# Lecture notes: a three-helix-region minibinder against a Knr4/Smi1-like domain

The target is a Knr4/Smi1-like domain-containing protein from Burkholderia.

Target sequence: MSIQFKRLGMSEAEIDQEERDSKRRFKASRRSEMIAVYHAPLPSAAELDQLEHQIGASLPLEYRQFLEAFNGGEPSGNLLWSGDREKVVNYLFSSTAPRSSTFSIMKNMEIYRKRFPSELICIGSAGGGDLILLSVKRDKVGGVYYWSHGLESESDGSGYWDNVELVSDSLSHFFDMLHD

Starting binder sequence: MKKYEDMTKKERYEESKKLYEEVSKWVEEEESELNPENLDIKEALKLLKLGIEDGYGMDIGYFELISYLEDLE

Predicted structure:
């Protein structure tokens, strides 16, 4: 079964409908952000090369292909069964969303880079402030990991793996694990 | 309450989570430990924004709450 991805952000029409339904108005700055994210273009090859430069590693092929095709998004099946509980994947980050937005890959890397292993990059948001991470270096290139925020080690650097769990050996298998 | 610099990572996470839940209840006019007359919106915003940097803020509702409070300030 093929997974689909809903575009990040909100169109003007979606915002207008949400304001009617909730009886609240978006602030101008929030409205502008959501619209800009919604209209973020698919990345060019040059933009993905620049992302690799910023990260300091080549993107695993499946992840590069994902960014070329979808550029982030909300997965159509967002539940992940792992161990003894079900986790929620909120969305995967965009390579071309505005750099100030938390939908941006690089914004999230700025926030979290020093809080997980240097072999990994953050590619998505999960419930409770958790992250989806992807290995870009060494023996497990393309492996997908779950980062549990509430279990983060108090040590300055030595415990980075304590709250990190491998959930799939590949991005495509990770997508196959997501269900309704 | 401990100073921010003295908090462990777990303490920062739990405080951000607690603050988000309590301020959300206050905004929704639900039961909350926060008193509307005693809520320091400026301080709440400061702490919620620190929670973004400490990692809790990836919940979509968290950013919506910050935006709402900024409108009130």
């Amino acid at each position: 079964m093929s997974i689909q991805f809903k575009r990040l952000g909100m169109s003007e029409a979606e915002i207008d409908q949400e304001e009617r339904d909730s009886k609240r108005r978006f602030k101008a700055s929030r409205r502008s952000e959501m619209i800009a994210v919604y209209h973020a273009p698919l990345p060019s090859a040059a933009e993905l090369d620049q992302l690799e430069h910023q990260i300091g590693a080549s993107l695993p092929l499946e992840y590069r292909q994902f960014l070329e095709a979808f550029n982030g998004g909300e997965p159509s099946g967002n539940l992940l069964w792992s161990g003894d509980r079900e986790k929620v994947v909120n969305y995967l980050f965009s390579s071309t969303a505005p750099r100030s937005s938390t939908f941006s890959i690089m914004k999230n890397m700025e926030i979290y880079r020093k809080r997980f292993p240097s072999e990994l990059i953050c590619i998505g948001s999960a419930g409770g402030g958790d992250l989806i991470l992807l290995s870009v270096k060494r023996d497990k290139v393309g492996g997908v990991y779950y980062w549990s925020h509430g279990l983060e080690s108090e040590s300055d650097g030595s415990g980075y793996w304590d709250n990190v769990e491998l959930v799939s050996d590949s991005l495509s298998h990770f997508f196959d694990m997501l269900h309704d | 309450m401990k100073k921010y610099e003295d908090m462990t990572k777990k303490e920062r996470y739990e405080e951000s989570k607690k603050l988000y839940e309590e301020v959300s209840k206050w905004v929704e006019e639900e039961e909350s430990e926060l008193n509307p007359e005693n809520l320091d919106i400026k301080e709440a915003l400061k702490l919620l924004k620190l929670g973004i940097e400490d990692g809790y803020g990836m919940d979509i509702g968290y950013f919506e709450l910050i935006s709402y409070l900024e409108d009130l300030e």

The binding labels below rest on how modelled structures score at the interface, so structures and outcomes alike are computed, not measured.

1. The first variant joins Tyr13Arg/Ile52Lys. Tyr13 lies in the binder's helix 2 and Ile52 in its helix 3. The model doesn't settle on a placement for the starting design, so neither residue can be given a target contact. Predicted binding is reduced, and the starting design remains the running best. The new side chains have no dependable contacts either. Both swaps put a positive charge where there was an aromatic or a greasy side chain, which may cost nonpolar contact, but the pair can't be separated.

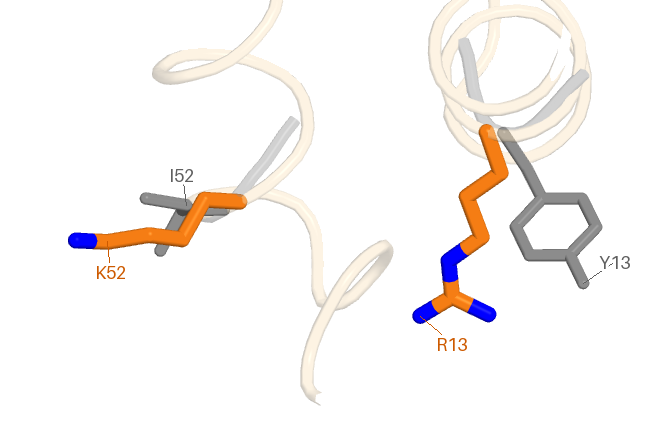
Close-up of Tyr13Arg/Ile52Lys, with the old side chains gray and the new ones orange, and the old binder laid onto the new pose; no target residue is close enough to be drawn in blue. These views use one predicted model apiece and draw its polar contacts as dashes; the text goes by what most predictions agree on, which may be fewer bonds.

2. Next comes Tyr13Lys/Met58Ser, made from the same starting design. Tyr13 is again the helix 2 aromatic, while Met58 sits in the loop before helix 4. Neither has a contact that can be trusted. The calculation disfavors this variant, and the running best is unchanged. No reliable contacts appear for Lys13 or Ser58. Losing the aromatic ring at position 13 is a possible reason, though the loss of Met58's nonpolar side chain could matter as much.

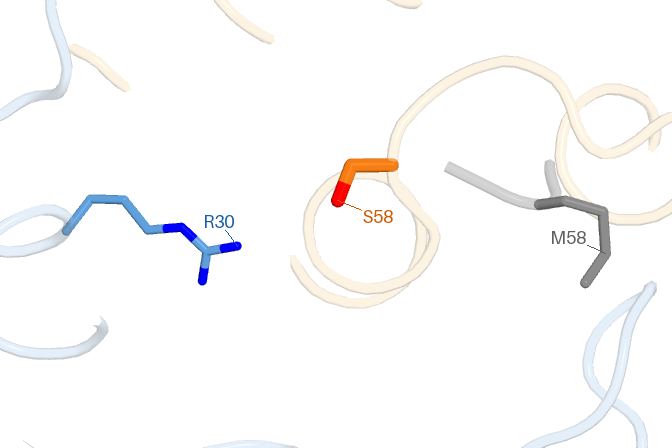
Close-up of Met58Ser, with the old binder laid onto the new pose and the target's Arg30 drawn.

3. Thr8Asn/Ile60Thr changes the loop leading into helix 2 and a position in helix 4. The contacts of Thr8 and Ile60 are still unresolved in the running best. With both swaps in place the modelled interface deteriorates, so neither is kept. The placement stays uncertain, and no contact explains the result. One inference is that Thr60, being smaller and more polar than isoleucine, offers less nonpolar surface.

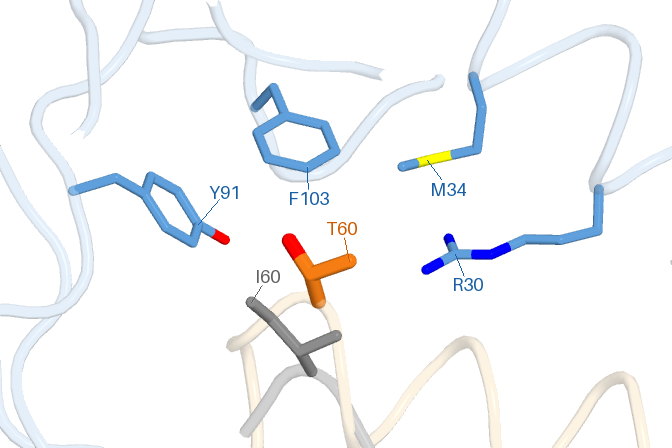
Close-up of Ile60Thr, with the target's Arg30, Met34, Tyr91 and Phe103 drawn.

4. Tyr13Leu/Phe63Ser returns to helix 2 and adds a helix 4 aromatic. Neither old residue has a settled partner on the target. Predicted binding is reduced once more, and the running best stands. Leu13 and Ser63 gain no dependable contacts. Leucine keeps tyrosine's nonpolar character but lacks its ring and hydroxyl, whereas serine gives up nearly all of phenylalanine's bulk. Either loss could be responsible.

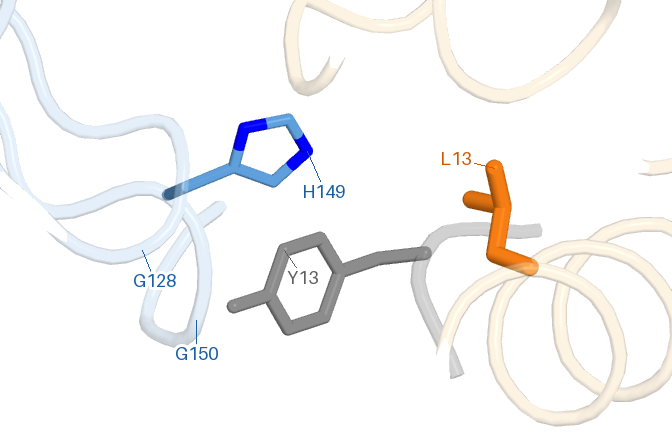
Close-up of Tyr13Leu, with the target's Gly128, His149 and Gly150 drawn.

5. In Lys9Asn/Gly55Leu, a helix 2 lysine becomes a shorter, neutral residue, and a glycine in the loop after helix 3 gains a bulky side chain. No contact can be assigned to either original residue. This variant is disfavored by the calculation and isn't carried forward. Its own placement is just as unclear. Lost positive charge at position 9 and added bulk at position 55 are both plausible causes, and the test can't choose between them.

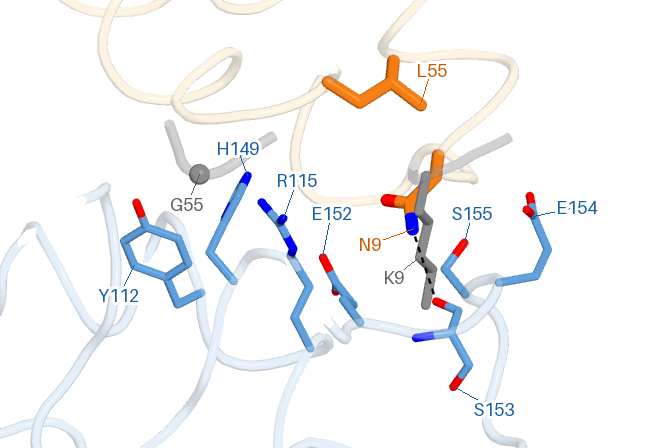
Close-up of Lys9Asn/Gly55Leu, with the target's Tyr112, Arg115, His149, Glu152, Ser153, Glu154 and Ser155 drawn.

6. Lys10Glu/Phe63Asp reverses a charge in helix 2 and replaces the helix 4 aromatic with an acid. The old contacts of Lys10 and Phe63 remain unknown. The modelled interface deteriorates, leaving the starting design in front. Glu10 and Asp63 show nothing dependable. Aspartate is small and charged, so it can't replace phenylalanine's nonpolar surface, but the charge reversal at position 10 may also contribute.

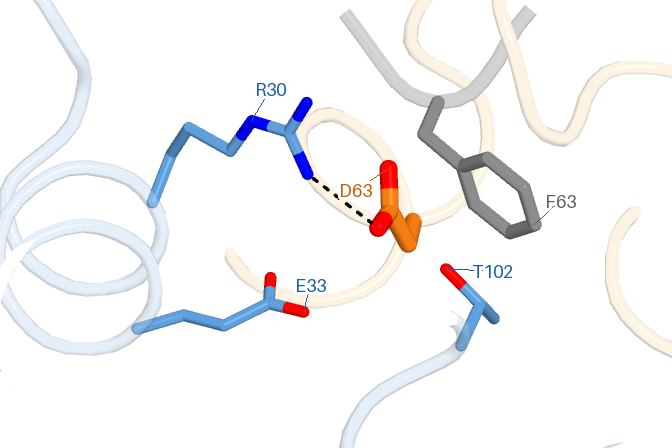
Close-up of Phe63Asp, with the target's Arg30, Glu33 and Thr102 drawn.

7. Lys9Arg/Met58Ser keeps the positive charge in helix 2 and shortens the loop residue. As before, the running best offers no trustworthy contacts for Lys9 or Met58. Predicted binding is improved, and both swaps are carried forward. The pose is now clear enough to read. Arg9 forms salt bridges with the target's Glu152 and Asp156, packs against Glu152 and Glu154, and hydrogen-bonds to the backbone of Ser153; its own backbone bonds to Glu154. It also lies near Arg115, a like charge. Ser58 makes a backbone hydrogen bond to Ser125. A positive side chain suits this acidic patch, although the gain belongs to the pair.

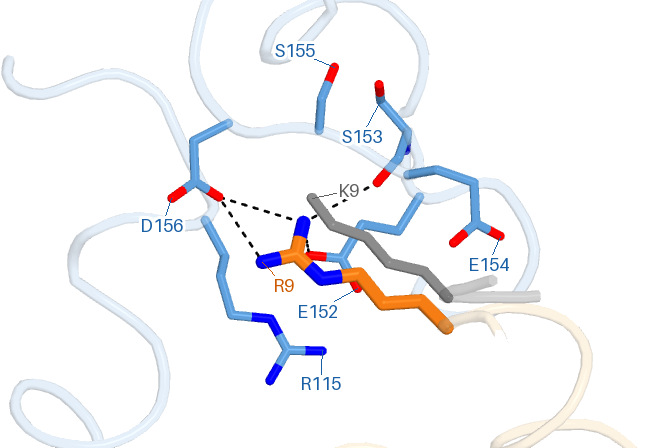
Close-up of Lys9Arg, with the target's Arg115, Glu152, Ser153, Glu154, Ser155 and Asp156 drawn.

8. The next variant is Glu64Ala/Glu70His, both in helix 4. In the running best, Glu64 only grazes the target's Arg30, while Glu70 packs against Lys27 and forms a backbone hydrogen bond to it. Predicted binding is greatly reduced, and the running best is kept. The clear placement is lost, so no new contacts can be read. The swaps remove two acids near basic target residues, a likely reason for the loss, with the share of each unknown.

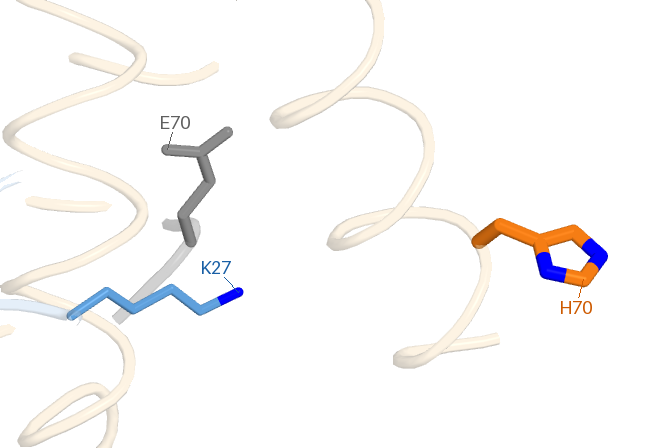
Close-up of Glu70His, with the variant laid onto the earlier design's pose and the target's Lys27 drawn.

9. Thr8Ser/Glu70Asp makes two milder changes. Thr8 hydrogen-bonds to and packs against the target's Glu154; Glu70 has the Lys27 contacts just described. Even so, the calculation strongly disfavors the variant, and neither swap is retained. Again the pose is no longer dependable. Serine keeps the hydroxyl but lacks threonine's methyl group, and aspartate keeps the charge on a shorter side chain. Reduced reach or packing is therefore a reasonable inference, not a demonstrated cause.

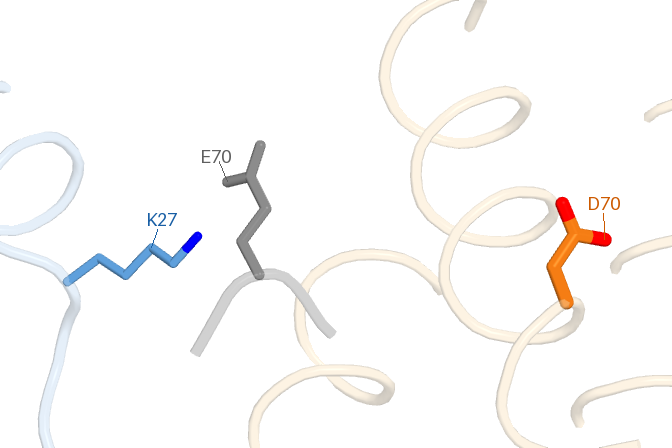
Close-up of Glu70Asp, with the variant laid onto the earlier design's pose and the target's Lys27 drawn.

10. Lys10Leu/Asp59His affects helix 2 and the start of helix 4. Lys10 contacts Glu154 through its backbone, whereas Asp59 uses its side chain to hydrogen-bond to the backbone of Gly128. The modelled interface deteriorates sharply, and the running best is unchanged. Neither new residue has a reliable contact. Histidine doesn't carry aspartate's negative charge and may not replace its hydrogen bond, but Lys10Leu could also contribute.

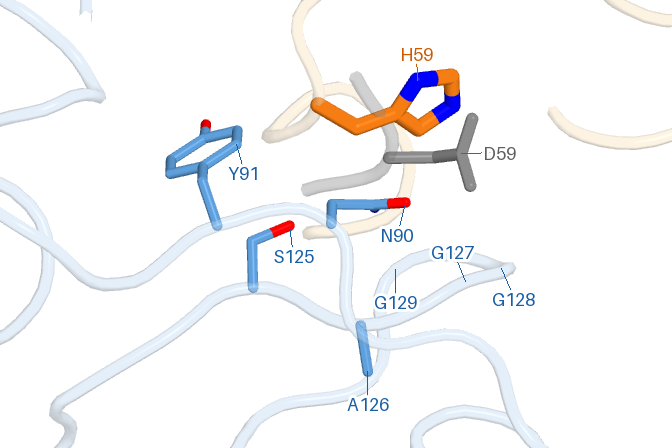
Close-up of Asp59His, with the target's Asn90, Tyr91, Ser125, Ala126, Gly127, Gly128 and Gly129 drawn.

11. Arg9Gln/Asp71Glu tests the helix 2 arginine together with a residue near the end of helix 4. Arg9 has the salt bridges, packing and hydrogen bonds described in paragraph 7; Asp71 lightly touches the target's Arg25 and Lys27. Predicted binding falls by a large margin, and both swaps are dropped. The model no longer gives a clear pose. Glutamine is neutral and can't form the salt bridges to Glu152 and Asp156, which probably matters, though Asp71Glu changes at the same time.

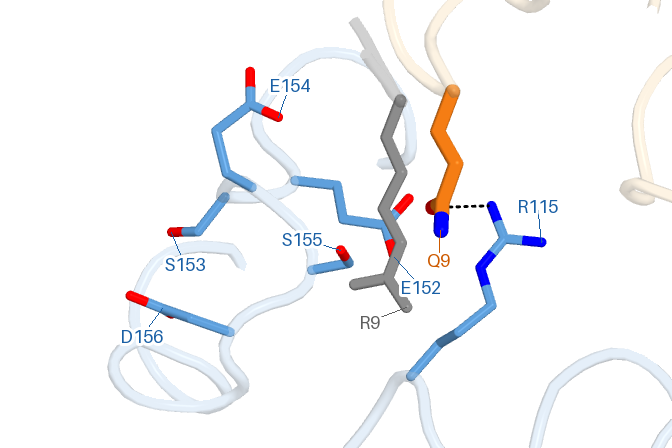
Close-up of Arg9Gln, with the target's Arg115, Glu152, Ser153, Glu154, Ser155 and Asp156 drawn.

12. Glu30Pro is a single swap in helix 2, at a residue with no steady target contact in the running best. The calculation disfavors it, so Glu30 stays. Pro30 has no dependable contact, and here the result can be assigned to one edit. Since proline fits poorly within a helix, the likely cost is to the binder's own shape and not to a lost contact.

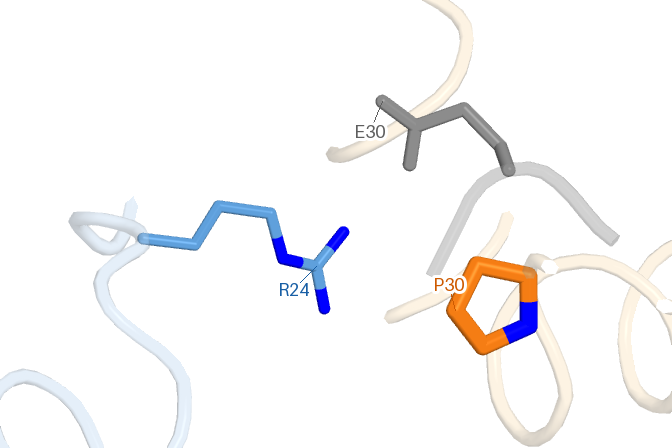
Close-up of Glu30Pro, with the target's Arg24 drawn.

13. Asp71Thr is another single swap, replacing the helix 4 acid that lightly touches Arg25 and Lys27. The modelled interface improves by a large margin, and Thr71 joins the running best. It packs against the target's Arg24. Nearby, Glu70 gives up its backbone hydrogen bond to Lys27 and gains a salt bridge with Arg30. Simple charge matching would have kept an acid here, so the contacts explain the gain only in part; the closer packing of Thr71 may help.

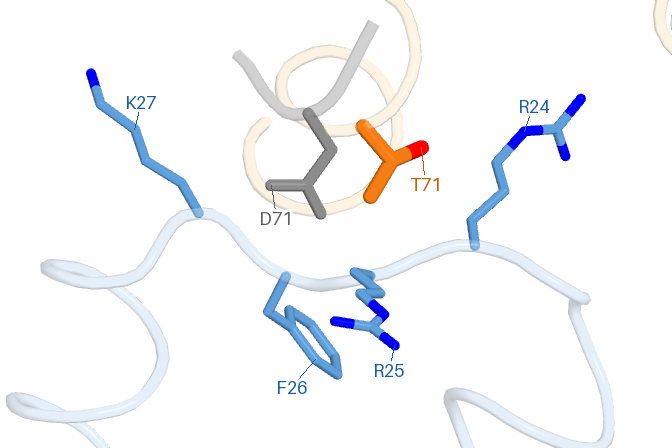
Close-up of Asp71Thr, with the target's Arg24, Arg25, Phe26 and Lys27 drawn.

14. Glu31Lys/Ile52Met pairs a helix 2 charge reversal with a change of nonpolar side chain in helix 3. Glu31 has no steady target contact, and Ile52 lightly touches Thr102 and Ile111. Together the swaps are favored by the calculation, and both are carried forward. Lys31 still has no steady contact, and Met52 keeps only the light touch on Ile111. Elsewhere, Glu30 gains a salt bridge with the target's Arg24, while Ser58 loses its backbone hydrogen bond to Ser125. The new pairing of opposite charges may account for the gain, but which swap brings it about is unresolved.

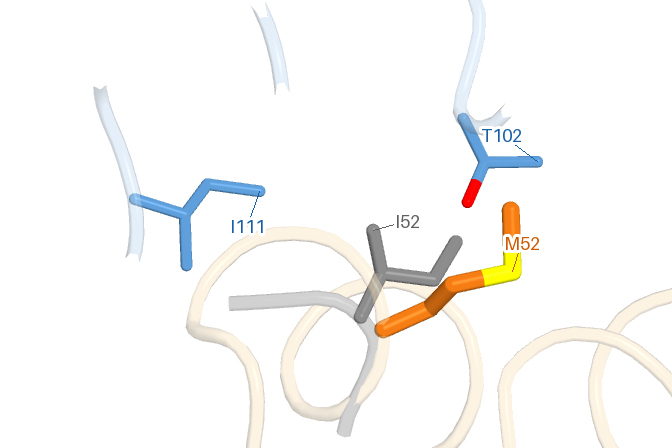
Close-up of Ile52Met, with the target's Thr102 and Ile111 drawn.

15. Thr8Ala/Ser58Ile alters two loop positions. Thr8 packs against the target's Glu154, and Ser58 just reaches Gly129. Predicted binding is greatly reduced, and the running best holds. Ala8 retains only a light touch on Glu154, and Ile58 has no steady contact. Alanine is smaller than threonine and has no hydroxyl, which fits the weaker contact, but the effect of Ile58 isn't isolated.

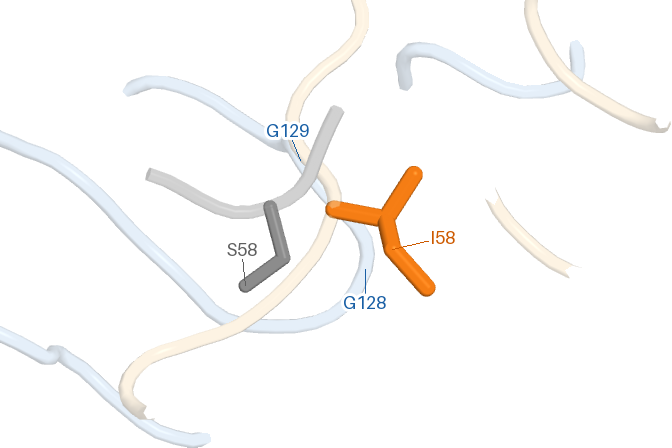
Close-up of Ser58Ile, with the target's Gly128 and Gly129 drawn.

16. Met52Ala/Gly57Lys changes helix 3 and the loop after it. Met52 lightly touches Ile111; Gly57 has no steady contact. The calculation strongly disfavors the pair, and neither swap is kept. Lys57 does pack against Thr102, and Tyr56 against Gly128, while Arg9 regains a salt bridge with Asp156 but loses its hydrogen bond to the backbone of Ser155. Ala52 no longer reaches the target, as its small size would suggest. These mixed changes don't fully explain so large a drop.

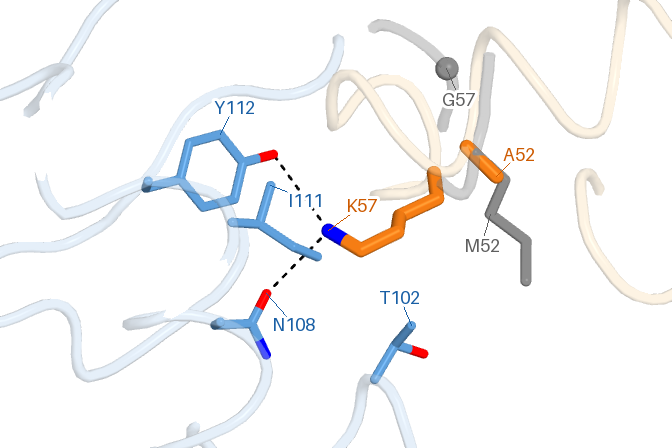
Close-up of Gly57Lys/Met52Ala, with the old binder laid onto the new pose and the target's Thr102, Asn108, Ile111 and Tyr112 drawn.

The best design overall is the variant from paragraph 14. It carries Lys9Arg, Met58Ser, Asp71Thr, Glu31Lys and Ile52Met, and its predicted binding is far better than that of the start.

Final binder sequence: MKKYEDMTRKERYEESKKLYEEVSKWVEEEKSELNPENLDIKEALKLLKLGMEDGYGSDIGYFELISYLETLE

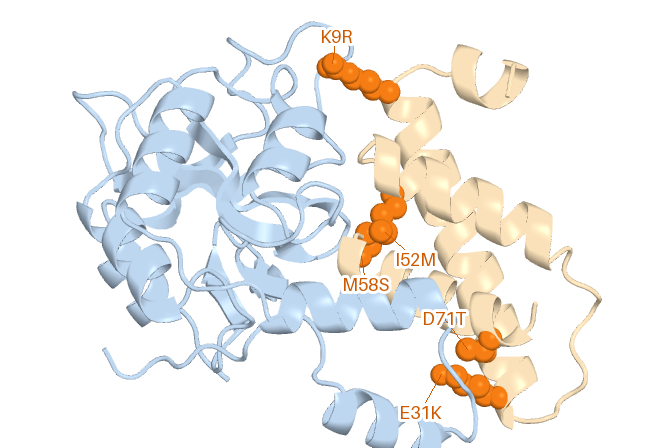
The whole final complex, with the target pale blue, the binder pale orange, and the side chains that differ from the start shown as orange spheres.

What this target wants from a binder, as far as the predictions show, is a match to two charged regions with nonpolar contacts between them. At the acidic patch around Glu152 and Glu154, they favor arginine at binder position 9; asparagine and glutamine both accompany losses, though always with a second swap. Threonine is the best residue tried at position 8, where asparagine, serine and alanine all appear in weaker pairs.

At the basic patch around Arg24, Lys27 and Arg30, glutamate is favored at positions 30 and 70. Proline at 30 is disfavored on its own; histidine and aspartate at 70 fail only in company. Acid isn't welcome everywhere here, since threonine alone clearly outperforms aspartate at position 71. Lys49, a like charge near Lys27 and Arg30, is untested and worth examining.

Between these patches, the predictions favor keeping Tyr13, which packs against His149 and Gly150, Ile60, which packs against Asn90 and Tyr91, and Phe63, which packs against Arg30 and Met34. Polar or charged replacements at these positions appear only in weaker variants, as does leucine at 13. Position 52 seems to need a sizeable nonpolar side chain: methionine is in the best design, while lysine and alanine accompany losses. Gly55 contacts Tyr112 and Arg115 through its backbone, so bulk there is a risk. Most of these lessons come from paired swaps, and testing each one singly would be the natural next step.